The target was the Microcompartments protein from Escherichia coli.

Target sequence: MNSLGVIETRGLVAAIQAVDAACKAAGVTCIGYRKVGSGLVTVCFDGEISAVYTAIERGIAVASATDHQANHW

Starting nanobody, numbered sequentially along the chain: QVQLQESGGGLVQAGGSLKLSCTASGLTFSNLSMGWFRQIARKKREFVASIGVRIGTTNYLDSVKGRFIISRDDAKNTLYLQMNSLKPEDTAVYYCAARDYRSISVSYDRYDYWGQGTQVTVSS

All structures and binding effects described here were computed, so read them as predictions rather than measurements.

## Trial 1: R102S

The R102S variant probably bound the target worse. Arg102, in the binder's CDR3 loop, had rested against Tyr53 on a target helix and hydrogen-bonded to it through its own backbone. Serine may have been too short to preserve that packing, though the variant could not be placed reliably on the target.

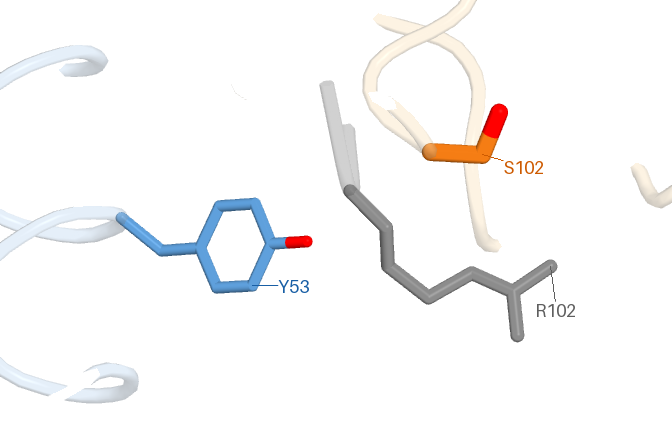
R102S beside target Tyr53, with the old side chain in gray, the new one in orange and target residues in blue. The close-ups each come from a single predicted structure, whose polar contacts are dashed; the text counts only contacts that most of the models share.

## Trial 2: Y108A

Carrying Y108A, the binder was essentially unchanged in predicted binding. Tyr108 of CDR3 had touched target Thr9, Ile60, Ala63, Ser64 and Asp67, hydrogen-bonding to the last. The alanine variant's pose was uncertain, but the result suggested that the ring contributed less than its many contacts implied.

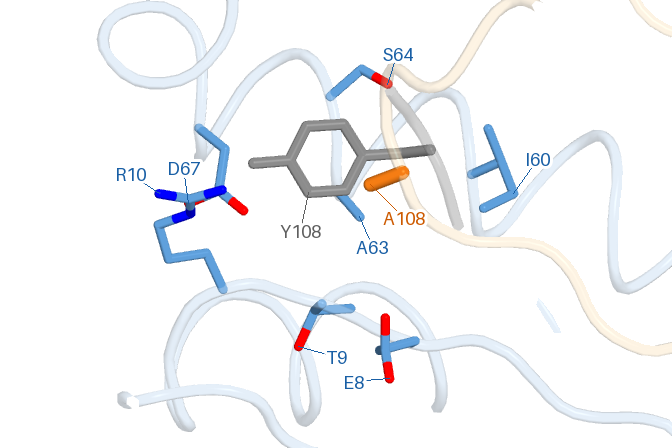
Y108A with target Thr9, Ile60, Ala63, Ser64 and Asp67.

## Trial 3: T57S, Y101F, R102F

Versus the running best, T57S with Y101F and R102F was predicted to bind worse. Thr57 of CDR2 had packed against and hydrogen-bonded to target Glu57, while binder Tyr101 and Arg102 lay against target Tyr53. With no dependable pose and three changes, the cause remained open.

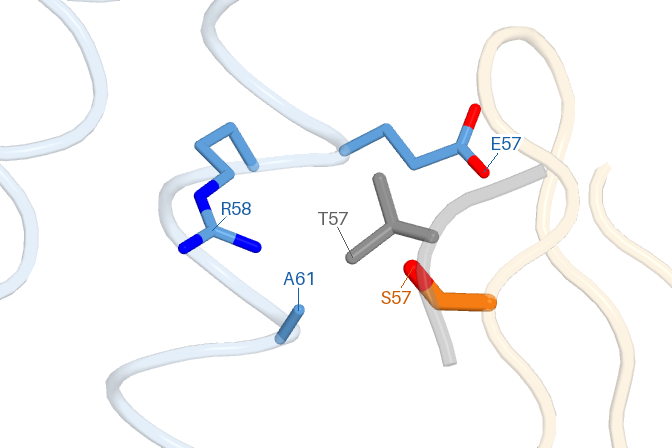
T57S with target Glu57, Arg58 and Ala61.

## Trial 4: Y108F

Relative to the running best, Y108F seemed to leave modelled complex formation unaffected. Phenylalanine lacks the hydroxyl that could reach target Asp67. Although the new pose was unclear, that hydrogen bond appeared dispensable, as it had with alanine.

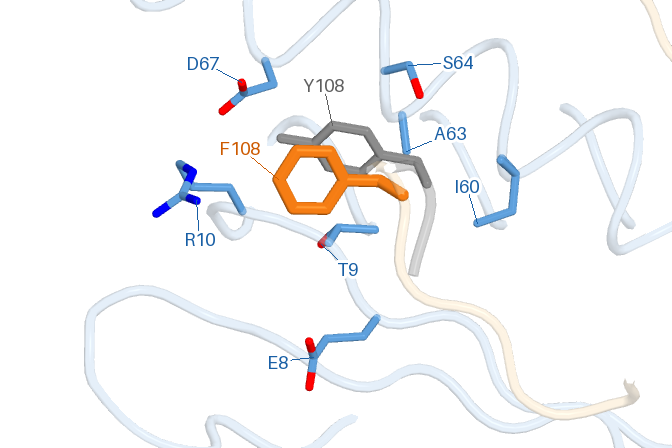
Y108F with target Thr9, Ile60, Ser64 and Asp67.

## Trial 5: R102F

Checked in silico, R102F looked like a downgrade. An aromatic ring might have stacked on target Tyr53, but no convincing pose emerged. Since both serine and phenylalanine fell short, arginine's flexible reach or charge may have mattered in the starting design.

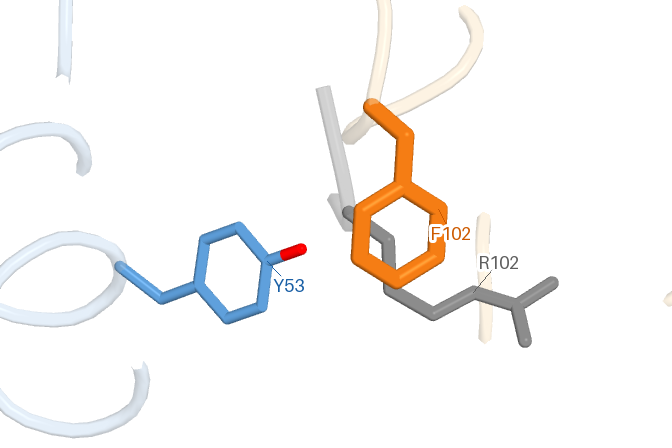
R102F beside target Tyr53.

## Trial 6: R102S, S105Y, Y108A

Together, R102S, S105Y and Y108A likely disfavored complex formation in the model. Ser105 of CDR3 had only grazed target Val6, and the tyrosine's contacts could not be established. R102S had been unfavorable alone and might have accounted for the decline, leaving the effect of S105Y unknown.

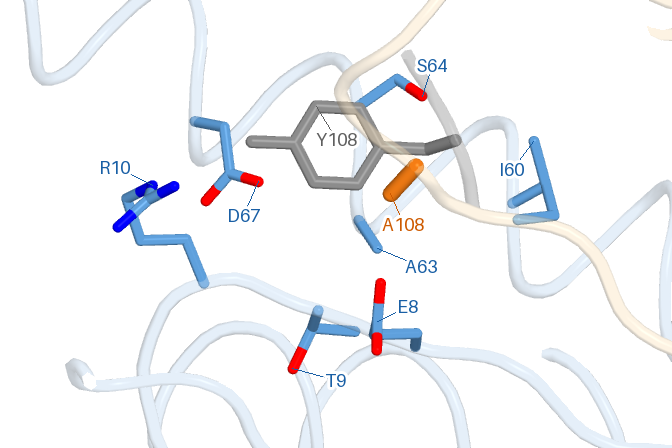
Y108A with target Glu8, Thr9, Ala63 and Ser64.

## Trial 7: V106S

The V106S variant was expected to bind worse. The backbone of CDR3's Val106 had paired with Val6 and Glu8 on a target strand, while its side chain sat against the helical Ile56 and Ile60. Serine is less hydrophobic and less inclined to form strands, so it plausibly weakened both interactions, though no firm pose showed this.

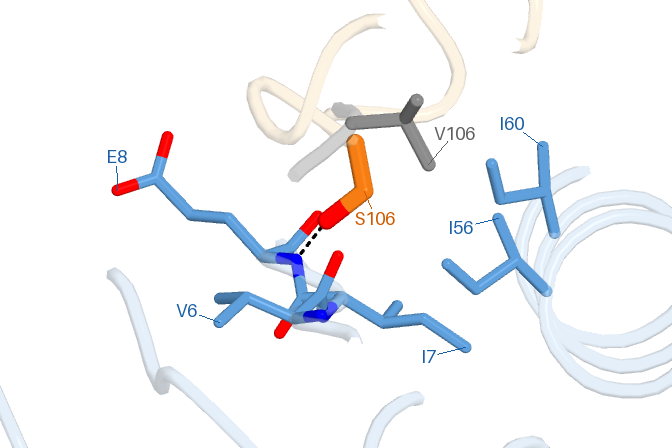
V106S with target Val6, Glu8, Ile56 and Ile60.

## Trial 8: G56K, Y108V, Y111M

Carrying G56K, Y108V and Y111M, the binder was impaired in predicted binding. Gly56 of CDR2 had offered a backbone hydrogen bond to target Glu57, whereas Tyr111 of CDR3 had no consistent partner. Replacing glycine can strain a turn, but the uncertain pose implicated no single mutation.

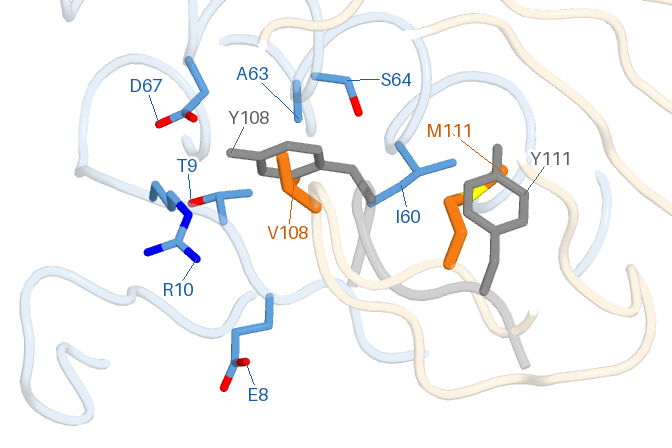
Y108V and Y111M with target Thr9, Ile60, Ala63 and Asp67.

## Trial 9: N59D

Versus the running best, N59D was computed to bind about equally well. Asn59 of CDR2 had touched target Ala61 and hydrogen-bonded to its backbone. Aspartate, lacking the amide donor, merely brushed target Ala61, Ser64, Ala65 and His68, so the bond apparently counted for little.

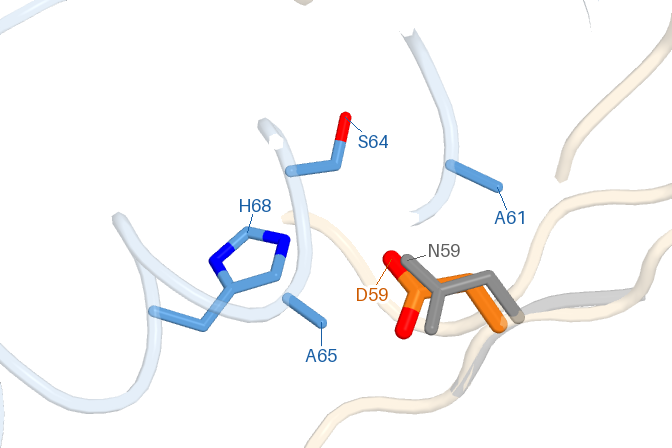
N59D with target Ala61, Ser64, Ala65 and His68.

## Trial 10: R54Q, Y101R, Y108D

Relative to the running best, R54Q with Y101R and Y108D seemed to disfavor modelled complex formation. Arg54 of CDR2 had hydrogen-bonded to target Ser50 and Glu57 and, like binder Tyr101, leaned on target Tyr53. Disturbing that packing or bringing a negative charge near target Asp67 could have hurt, but the variant's placement was unresolved.

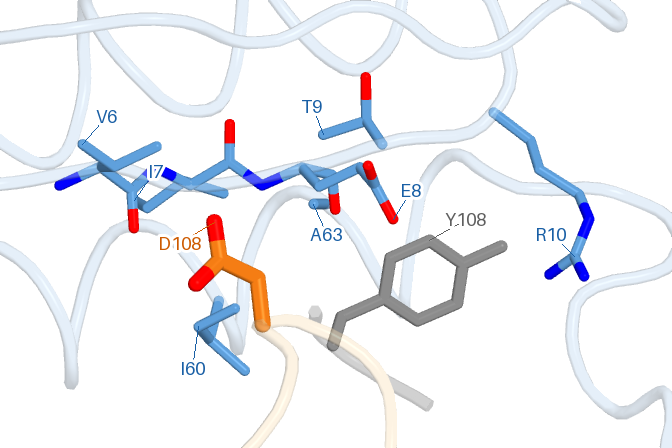
Y108D laid onto the earlier design's pose, with target Glu8, Thr9, Ile60 and Ala63.

## Trial 11: T57H, R99A, R110N

In silico, the combination of T57H, R99A and R110N looked like a step down. In CDR3, Arg99 had just reached target Ile60, and Arg110 had no stable contact. Histidine may have fitted poorly against target Glu57, or the lost positive charges may have mattered; no trustworthy pose distinguished these possibilities.

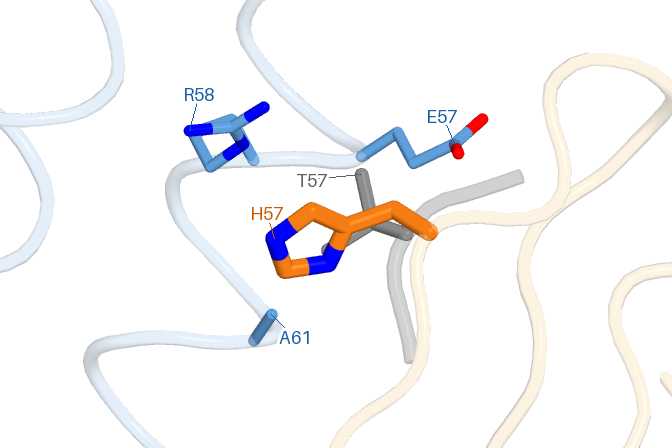
T57H laid onto the earlier design's pose, with target Glu57, Arg58 and Ala61.

## Trial 12: G52V, T57I, I104H

G52V, T57I and I104H together likely disfavored binding, by prediction. The first two added hydrophobic bulk to CDR2 near target Glu57 and removed a hydroxyl. The third put a polar ring where CDR3's Ile104 had nestled against target Val52 and Tyr53. Any could have been responsible, and the pose was indeterminate.

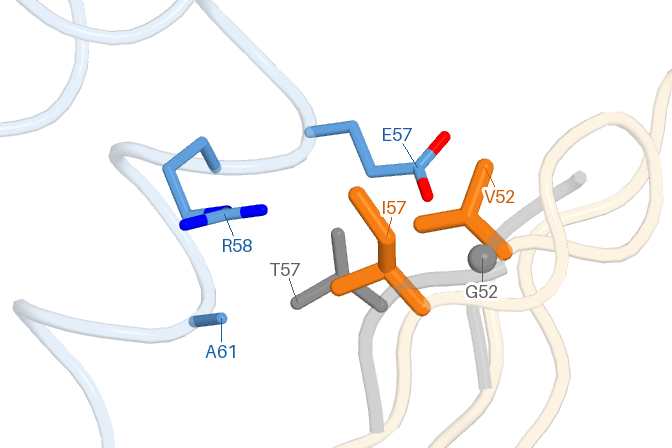
T57I and G52V laid onto the earlier design's pose, with target Glu57, Arg58 and Ala61.

## Trial 13: R102S, I104L, D109T

The variant with R102S, I104L and D109T was predicted to bind far better and became the running best. Binder Leu104 kept the backbone bond to target Val6 and extended its packing from target Val52 and Tyr53 to Ile49 and Ile56. Binder Ser102 hardly reached Tyr53, and Thr109 rested on target Arg10 where Asp109 had formed a salt bridge.

Elsewhere, binder Phe47 met target Trp73, the backbones of binder Tyr60 and Asp62 bonded to target Gln69, and binder Arg54 lost its bond to target Ser50. Leucine's fuller hydrophobic fit was a plausible contributor, but no mutation could be credited separately. R102S, unfavorable alone, was at least tolerated in this company.

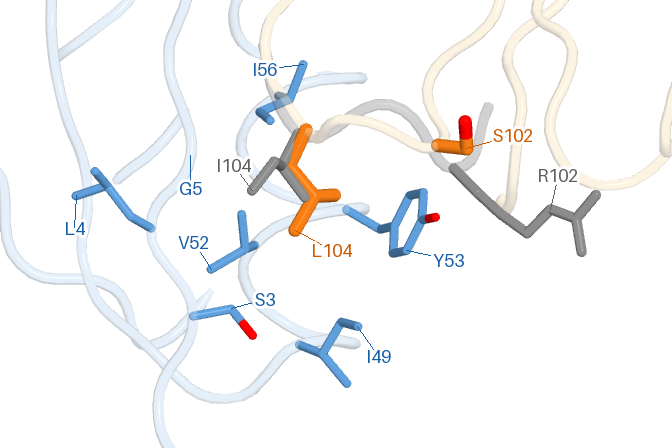
I104L and R102S with target Ile49, Val52, Tyr53 and Ile56.

## Trial 14: T109W

Carrying T109W, the binder matched the running best in predicted binding, and threonine was retained. Tryptophan reached beyond target Arg10 to Thr9 and Leu40. Binder Tyr108 gained hydrogen bonds to target Glu8 and Asp67, and binder Leu61 touched target Gln69, while binder Ser107 lost its packing on Glu8. The contacts did not explain why the broader footprint brought no benefit.

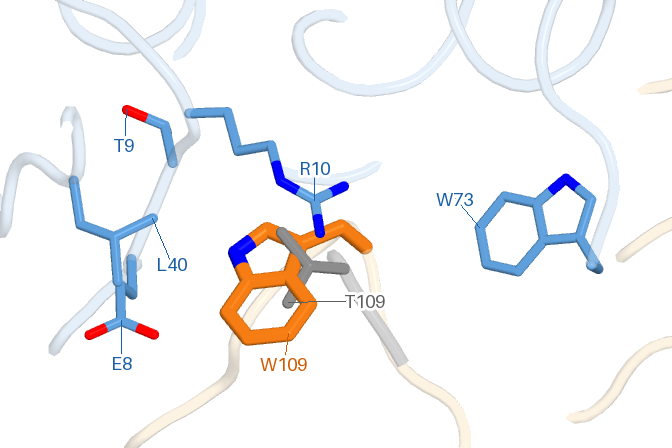
T109W with target Thr9, Arg10 and Leu40.

## Trial 15: R54G, Y101E, Y111E

Versus the running best, R54G with Y101E and Y111E was computed to bind far worse. Binder Arg54 had engaged target Tyr53 and Glu57, binder Tyr101 had covered target Tyr53 and Ile56, and binder Tyr111 had lain against target Trp73. No credible pose remained. Stripping these large side chains and adding negative charge near target Glu57 offered a reasonable collective explanation.

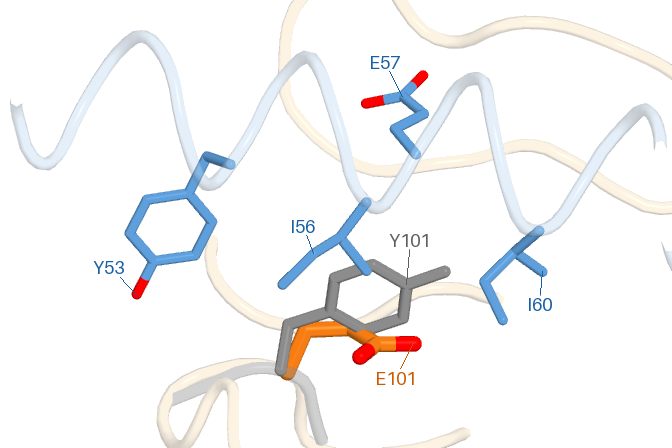
Y101E laid onto the earlier design's pose, with target Tyr53, Ile56, Glu57 and Ile60.

## Trial 16: S105Y

Relative to the running best, S105Y seemed to favor modelled complex formation, and it was carried forward. Where serine had skimmed target Val6, tyrosine spread across Val6, Glu8 and Thr42 and hydrogen-bonded to Glu8. A flat ring with a polar tip appeared well suited to this mixed sheet surface, a benefit not evident in trial 6's combination.

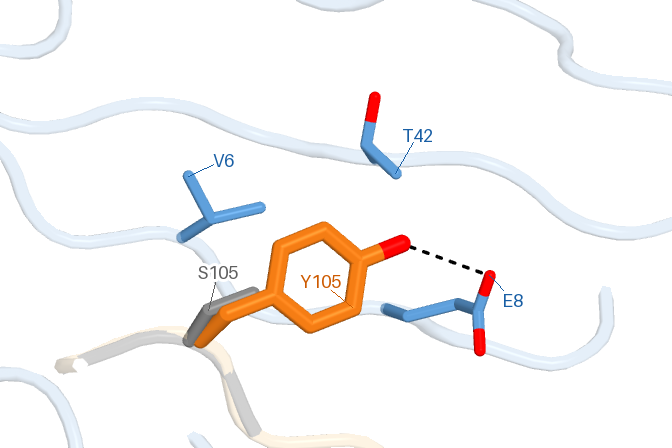
S105Y with target Val6, Glu8 and Thr42.

## Trial 17: Y108A

Checked in silico, Y108A looked like an upgrade and was kept. Binder Tyr108 had lain among target Thr9, Arg10, Ile60, Ala63, Ser64 and Asp67, hydrogen-bonding to the Arg10 backbone. Alanine touched Ala63, and its backbone bonded to target Glu8 and Ser64. Binder Tyr101 also gained contact with target Glu57. The smaller residue may have let CDR3 settle closer to the target strand. Its neutral result in trial 2 suggested that this advantage depended on the intervening mutations.

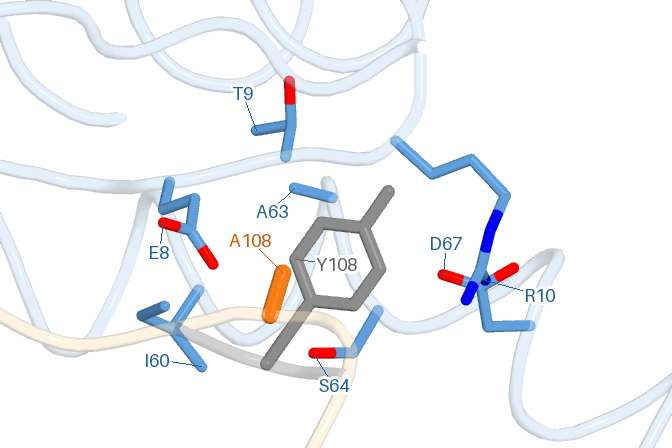
Y108A with target Glu8, Ala63 and Ser64.

## The best design and what the target favors

The best design carried R102S, I104L, S105Y, Y108A and D109T. It was predicted to bind far better than the start, with a confidently modelled interface.

Final sequence: QVQLQESGGGLVQAGGSLKLSCTASGLTFSNLSMGWFRQIARKKREFVASIGVRIGTTNYLDSVKGRFIISRDDAKNTLYLQMNSLKPEDTAVYYCAARDYSSLYVSATRYDYWGQGTQVTVSS

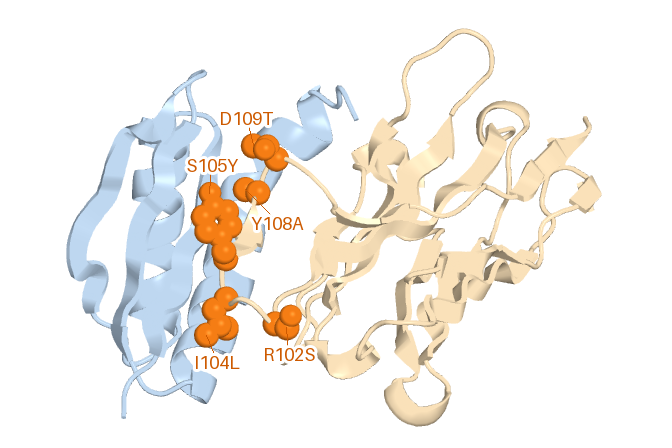
The final complex, with the target in pale blue, the binder in pale orange and the side chains that differ from the start as orange spheres.

The predictions favored a CDR3 that ran along the target strand, with the backbones of binder positions 104, 106 and 108 bonding to target Val6 and Glu8. Hydrophobic Leu104 and Val106 faced the target helix, together covering Val52, Tyr53, Ile56 and Ile60. Tyrosine suited binder position 105, and a small alanine suited 108 once the loop had been remodelled. Binder Ser107 and Arg110 also engaged target Glu8, while position 109 accepted either threonine or tryptophan.

A second anchor was target Glu57, held by backbone hydrogen bonds from binder residues 53 to 57 and by the Thr57 side chain. Nearby, binder Arg54 and Tyr101 covered target Tyr53, and at the edge binder Phe37, Arg45 and Tyr111 surrounded target Trp73.

The predictions argued against serine at binder position 106 and against serine or phenylalanine at 102 as a lone change to the starting design. More tentatively, since these came only in combinations, they disfavored altering the CDR2 residues around target Glu57 or replacing the interface tyrosines with acidic residues.